# Edits to a minibinder against a bacterial DUF433 domain-containing protein

This site on a bacterial DUF433 domain-containing protein asks a binder to deal with several kinds of chemistry at once. A helical stretch mixes leucines and small nonpolar side chains with glutamates, while other parts of the site present clustered arginines and aromatic rings.

Target sequence: MQTDINTFITQSPQIRGSRPRIAGTGVTVRRVVNWYKQGFDPEEIADQFGHLTLAQVYAALAYYHANRDEIEQDLEAEERETSLLLQQCVQLAEAA

Starting minibinder, 64 residues: SDEEALAKVIQLSKEILAIKFDMSVAKFESKIENGELLPYQQKAYEDALVAAKNLVDYGAKLNQ

The predicted pose of the binder on its target:
């Protein structure tokens, strides 16, 4: 019986806001993609998490390429939110 | 005060990290208290504390 790659990625309403994630873990596709966009190759990404197989990382990347618009929109929203929070940190430090 | 600013910057840093780790701030804080962060999460948190201190120290220096 061969492993079915379609079962590597799942979504659950109660977990990580229903974001696509690697089944059996809390690691979302967007976390894997974020490392990938920083220039890490799949082996390096698996090492960073410490508990992922190479098959799991490639499945997340394949999902990303098949669902690019959705994942990119989520990453852009995250960047906007974290950038606003970071700017607040700078403002608080300068006002000190 | 610098102490008040540092506390606020640390709290905002936790909010940023919680977003990056795909969890609520409350859950992230619980994992900090219970020692349940993964190694890379723990390092990111520790680095954020150092960065918060440096940022506040730099801001205080600019206001002199």
């Amino acid at each position: 019986m061969q492993t079915d790659i379609n079962t590597f990625i799942t979504q659950s309403p109660q977990i990580r806001g229903s974001r696509p994630r690697i089944a059996g873990t809390g690691v979302t596709v967007r976390r894997v993609v974020n490392w990938y966009k920083q220039g890490f190759d799949p082996e390096e990404i698996a090492d960073q998490f410490g508990h992922l197989t190479l098959a799991q990382v490639y499945a997340a990347l394949a999902y990303y390429h098949a669902n690019r618009d959705e994942i990119e929109q989520d990453l852009e929203a995250e960047e906007r939110e974290t950038s606003l929070l970071l700017q607040q940190c700078v403002q608080l430090a300068e006002a000190a | 005060s610098d102490e008040e600013a540092l506390a606020k910057v640390i709290q905002l840093s936790k909010e940023i990290l919680a977003i990056k780790f795909d969890m609520s701030v409350a859950k992230f804080e619980s994992k900090i208290e219970n020692g349940e962060l993964l190694p890379y999460q723990q390092k990111a948190y520790e680095d954020a504390l150092v960065a918060a201190k440096n940022l506040v120290d730099y801001g205080a220096k600019l206001n002199q």

In the starting design, binder helices 1 and 3 lay against the target's C-terminal stretch, from E78 to A96. The binder's D22 faced the arginines, and its Y40 met target F49.

All structures here, and all gains and losses of affinity, were computational estimates rather than measurements. Each mutant was made from and compared with the parent sequence, meaning the best design up to that point.

## Y40->F

As a result of Y40->F, much of the predicted affinity was lost. Y40, in binder helix 3, had rested against target F49, and the mutant could not be placed reliably on the target. Phenylalanine keeps the ring and lacks only the hydroxyl, so that group seemed to matter, although the packing contact did not explain why.

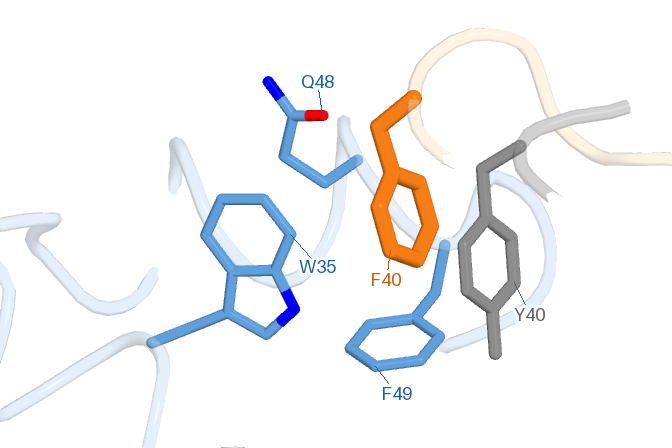
Y40->F near target W35, Q48 and F49, with the old side chain in gray, the new one in orange and target residues in blue. Each close-up shows one of several predicted models, with close polar atoms joined by dashes; the description keeps to bonds found in a majority of the models.

## Y40->K

Computed against the parent sequence, Y40->K was strongly negative for binding. No dependable complex emerged. A flexible, charged lysine probably made a poor substitute for the flat tyrosine side chain against target F49.

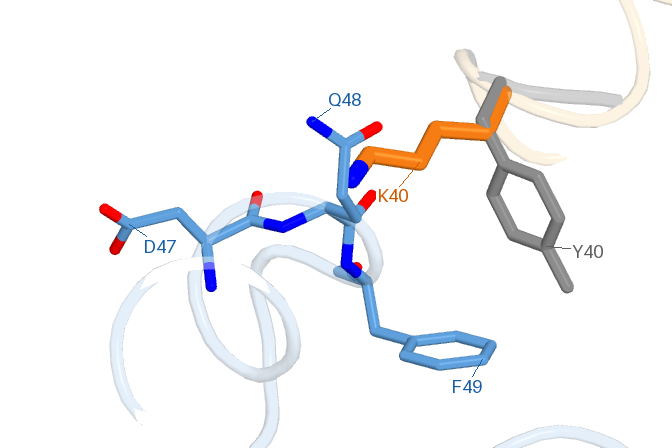
Y40->K, overlaid on the parent's pose, near target D47, Q48 and F49.

## D22->Q

With D22->Q introduced, predicted affinity fell sharply. From its binder loop, D22 had formed a salt bridge with target R30, a hydrogen bond to T28 and a backbone hydrogen bond to R16, while lying against T28 and R31. The mutant's binding mode was uncertain. Glutamine is longer and neutral, so it likely matched neither the geometry nor the positive charge of this patch.

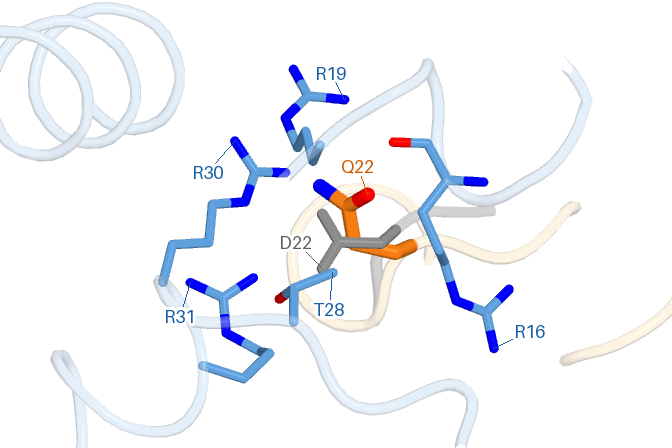
D22->Q among target R16, R19, T28, R30 and R31.

## V9->L

V9->L resulted in a large loss of modelled affinity. V9, in binder helix 1, had sat against target C89 and L92, whereas the mutant found no well-defined position. Leucine is also nonpolar but branches farther from the backbone, which suggested a mismatch of shape.

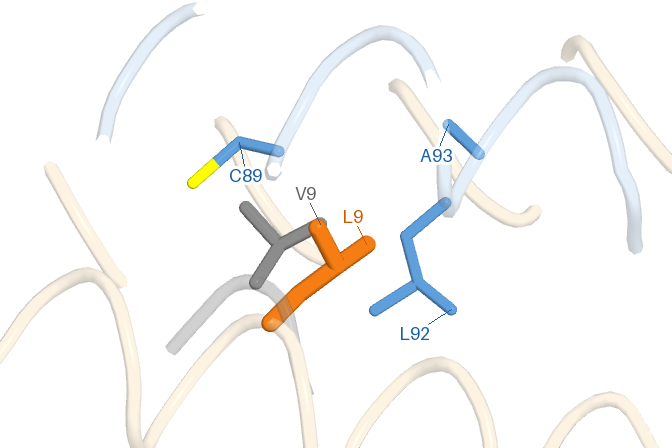
V9->L beside target C89, L92 and A93.

## I16->H

Relative to the parent sequence, I16->H was computed to be far worse for binding. In binder helix 1, I16 had covered target T82, L85 and L86. The mutant gave no trustworthy pose, plausibly because a polar, planar imidazole suited this largely aliphatic surface poorly.

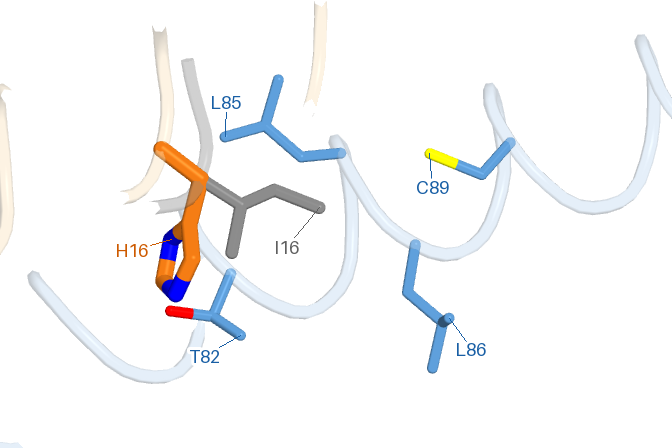
I16->H facing target T82, L85, L86 and C89.

## I19->R

With I19->R in place, expected affinity dropped steeply. I19, late in binder helix 1, had lain against target E78, E81 and T82 and made a backbone hydrogen bond to R30. The glutamates might seem to invite arginine, but no convincing complex formed. Loss of compact packing, or repulsion from target R30, may have outweighed any attraction.

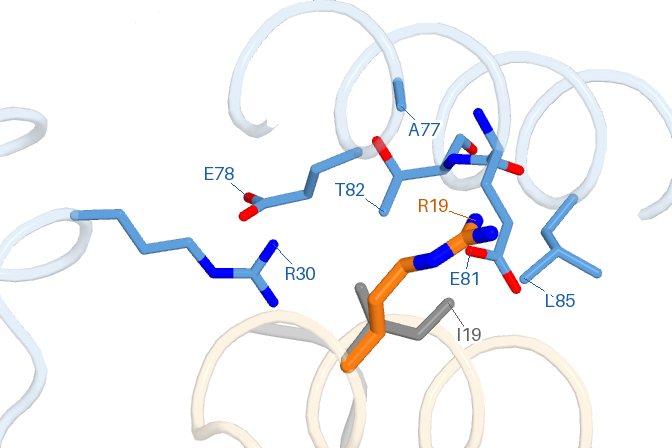
I19->R, superimposed on the parent's pose, near target R30, E78, E81 and T82.

## L12->K

As a result of L12->K, predicted affinity was greatly reduced. L12, in binder helix 1, had contacted target Q88 and C89, and the mutant's placement was unresolved. Lysine would probably have had to shed water from its charged end without an acidic partner to compensate.

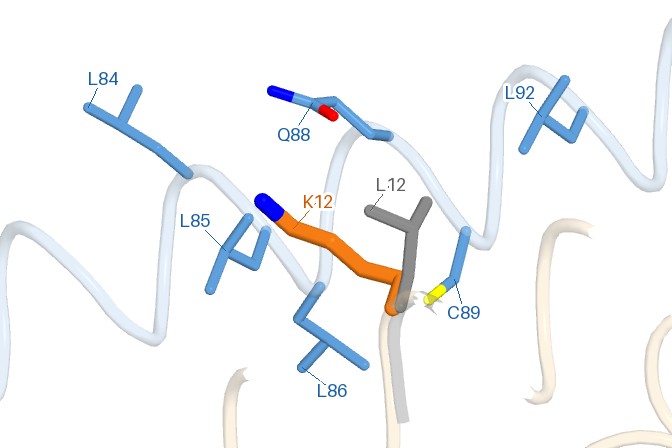
L12->K, overlaid on the parent's pose, near target L85, Q88, C89 and L92.

## L55->I

The computed effect of L55->I on binding was strongly negative. L55, in binder helix 3, had fitted against target C89, V90 and A93, but its isomer yielded no reliable arrangement. With size and hydrophobicity nearly unchanged, the position of the branch was the likely cause.

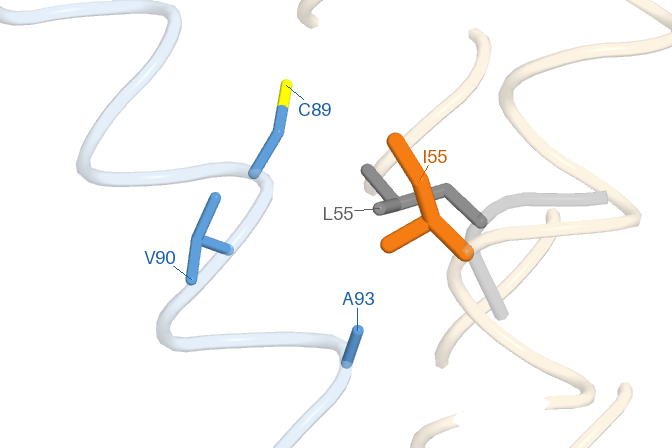
L55->I against target C89, V90 and A93.

## V9->R

With V9->R introduced, modelled affinity fell far below that of the parent sequence. The mutant had no credible bound position. Target C89 and L92 had offered valine a nonpolar seat, which presumably could not accommodate a long, charged side chain.

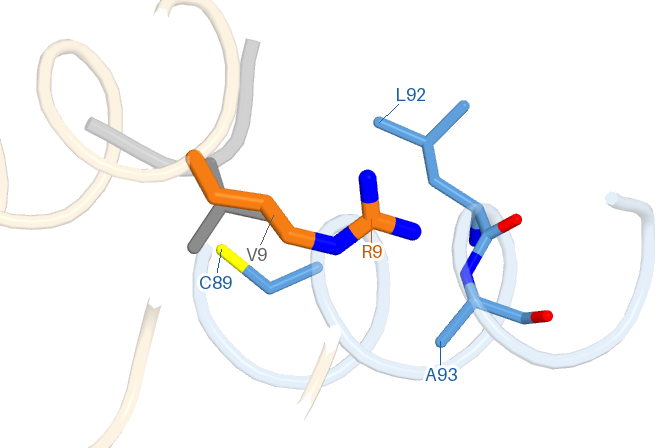
V9->R beside target C89, L92 and A93.

## N63->R

As a result of N63->R, predicted affinity was gained. N63, at the end of binder helix 3, had hydrogen-bonded to the backbone of target E94 and A96. Arginine kept these bonds, added the backbone of A93 and lay against A96. Elsewhere, binder K20 came into contact with target T82.

Arginine's reach and hydrogen-bond donors probably suited the carbonyls left exposed where the target helix ends. This mutant became the parent sequence.

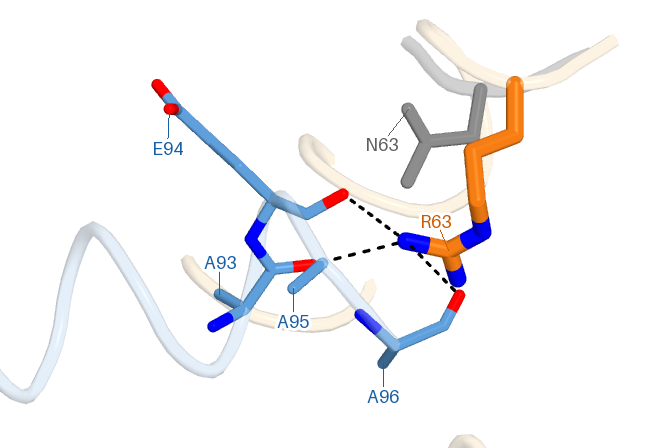
N63->R alongside target A93, E94, A95 and A96.

## V9->T

Computed against the new parent sequence, V9->T was negative for binding. Threonine retained valine's contact with target C89 but lost the one with L92. The two side chains have similar shapes, so replacing a methyl with a hydroxyl likely removed useful nonpolar surface.

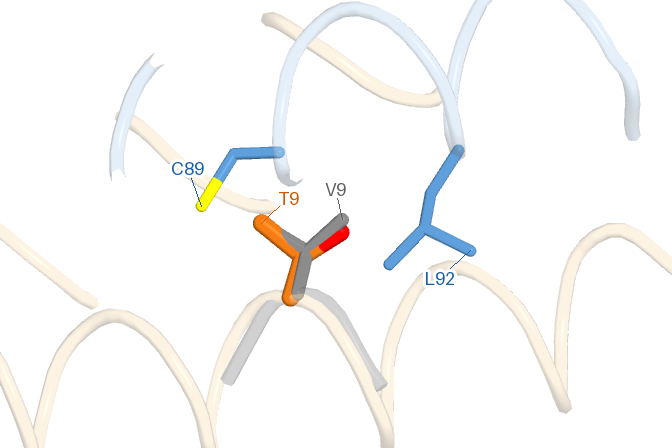
V9->T beside target C89 and L92.

## I16->L

With I16->L introduced, expected affinity fell. Leucine still touched target T82, L85 and L86, and binder K20 even gained a salt bridge with target E78. The contacts therefore did not explain the decline, though isoleucine's particular shape may have fitted better.

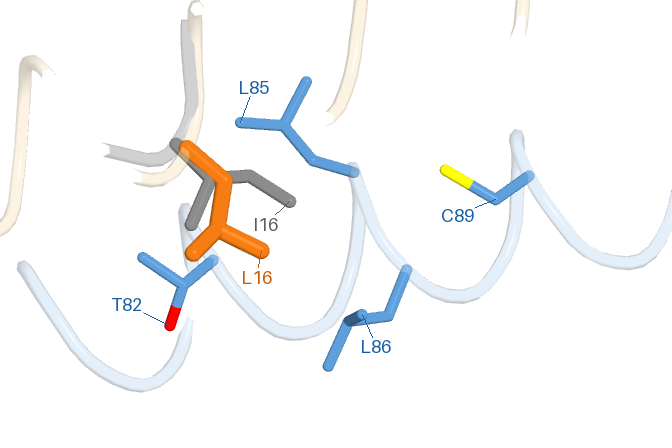
I16->L facing target T82, L85, L86 and C89.

## V9->I

V9->I brought a gain in predicted affinity. Isoleucine preserved the contacts with target C89 and L92 and also reached A93, although binder K20 lost its contact with target T82.

Taken together, the variants suggested that position 9 needed a nonpolar side chain branched at the beta carbon. Leucine lacks that branch, threonine is polar and arginine fails on both counts, while isoleucine meets both needs and extends farther than valine. The edit joined N63->R in the parent sequence.

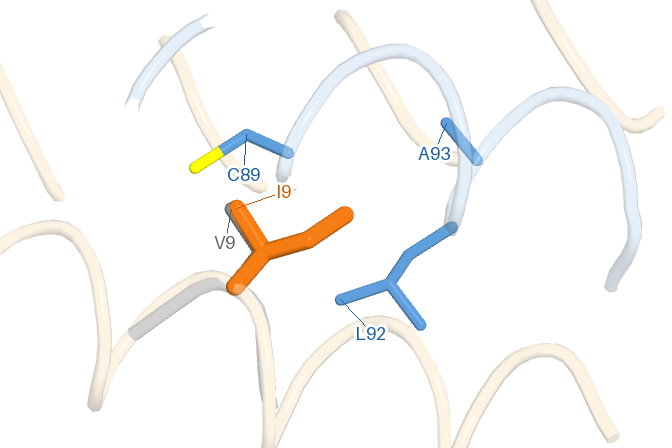
V9->I beside target C89, L92 and A93.

## A5->L

Compared with the parent sequence, A5->L was computed to weaken binding. A5, in binder helix 1, had only grazed target L92 and A96. Leucine settled against L92, A93 and A96, and binder K20 regained target T82. However, binder K8 lost target L92, and binder I9 lost both L92 and A93. The larger residue appeared to gain its contacts at its neighbours' expense.

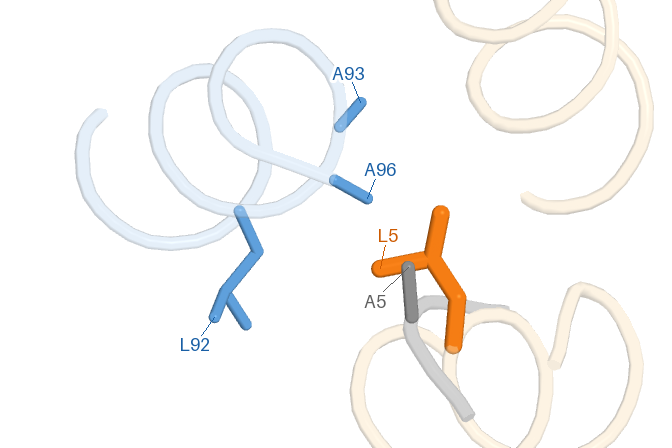
A5->L near target L92, A93 and A96.

## E15->L

With E15->L in place, modelled affinity dropped heavily. E15, in binder helix 1, had made only marginal contact with target L85. Leucine might have extended the nonpolar interface, yet the mutant could not be positioned with confidence. So slight a contact did not account for so large a loss.

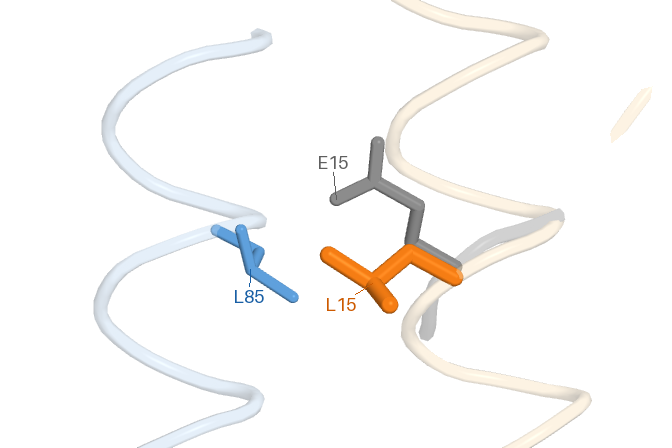
E15->L, superimposed on the parent's pose, next to target L85.

## F21->N

As a result of F21->N, predicted affinity increased. At the end of binder helix 1, both the old and new side chains merely brushed target R31. Binder K20 recovered its contact with target T82, while binder D22 came close to the like charge of target E78. These mixed changes did not clearly explain the gain, though asparagine may have suited the turn from helix into loop. The edit was kept.

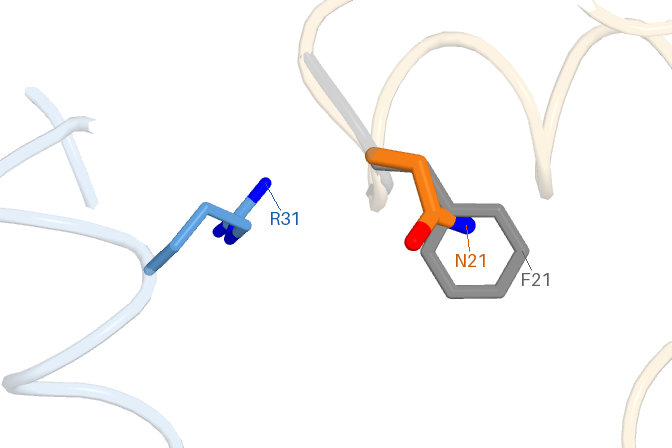
F21->N next to target R31.

## V9->I, F21->N and N63->R together

The best design overall carried these three edits. It was predicted to bind far better than the starting design, and its interface was modelled with confidence.

Final sequence: SDEEALAKIIQLSKEILAIKNDMSVAKFESKIENGELLPYQQKAYEDALVAAKNLVDYGAKLRQ

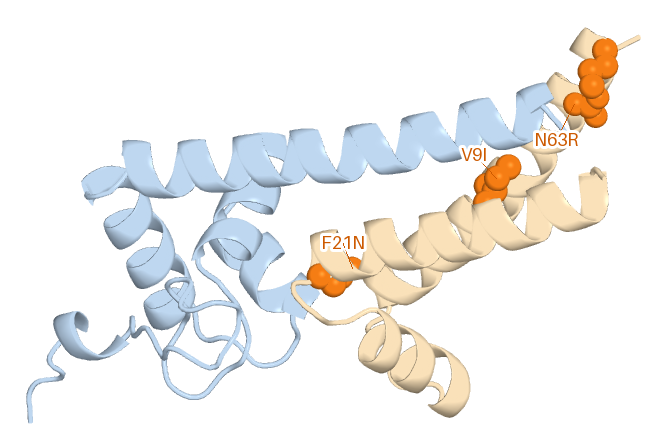
The whole final complex, with the target in pale blue, the binder in pale orange and the side chains changed by V9->I, F21->N and N63->R as orange spheres.

## What the target wants from a binder

The predictions favored closely fitted aliphatic side chains along the target's C-terminal helix. Binder I9 met target C89, L92 and A93; binder L12 met Q88 and C89; binder I16 met T82, L85 and L86; binder I19 met E78, E81 and T82; and binder L55 met C89, V90 and A93. Even isomers differed, with isoleucine preferred at 9 and 16 and leucine at 55.

Around this core, the models favored aspartate at binder position 22, which ended up salt-bridged to target R30 and R31, and tyrosine at 40, which finally lay against target W35, Q48 and F49. They also preferred arginine at 63 to bond with the target's terminal backbone, and asparagine over phenylalanine at 21.

The predictions argued against putting polar or charged groups in the aliphatic core, neutralizing binder D22 or removing the hydroxyl of binder Y40. They also disfavored leucine at rim positions 5 and 15, where extra nonpolar surface lowered computed affinity.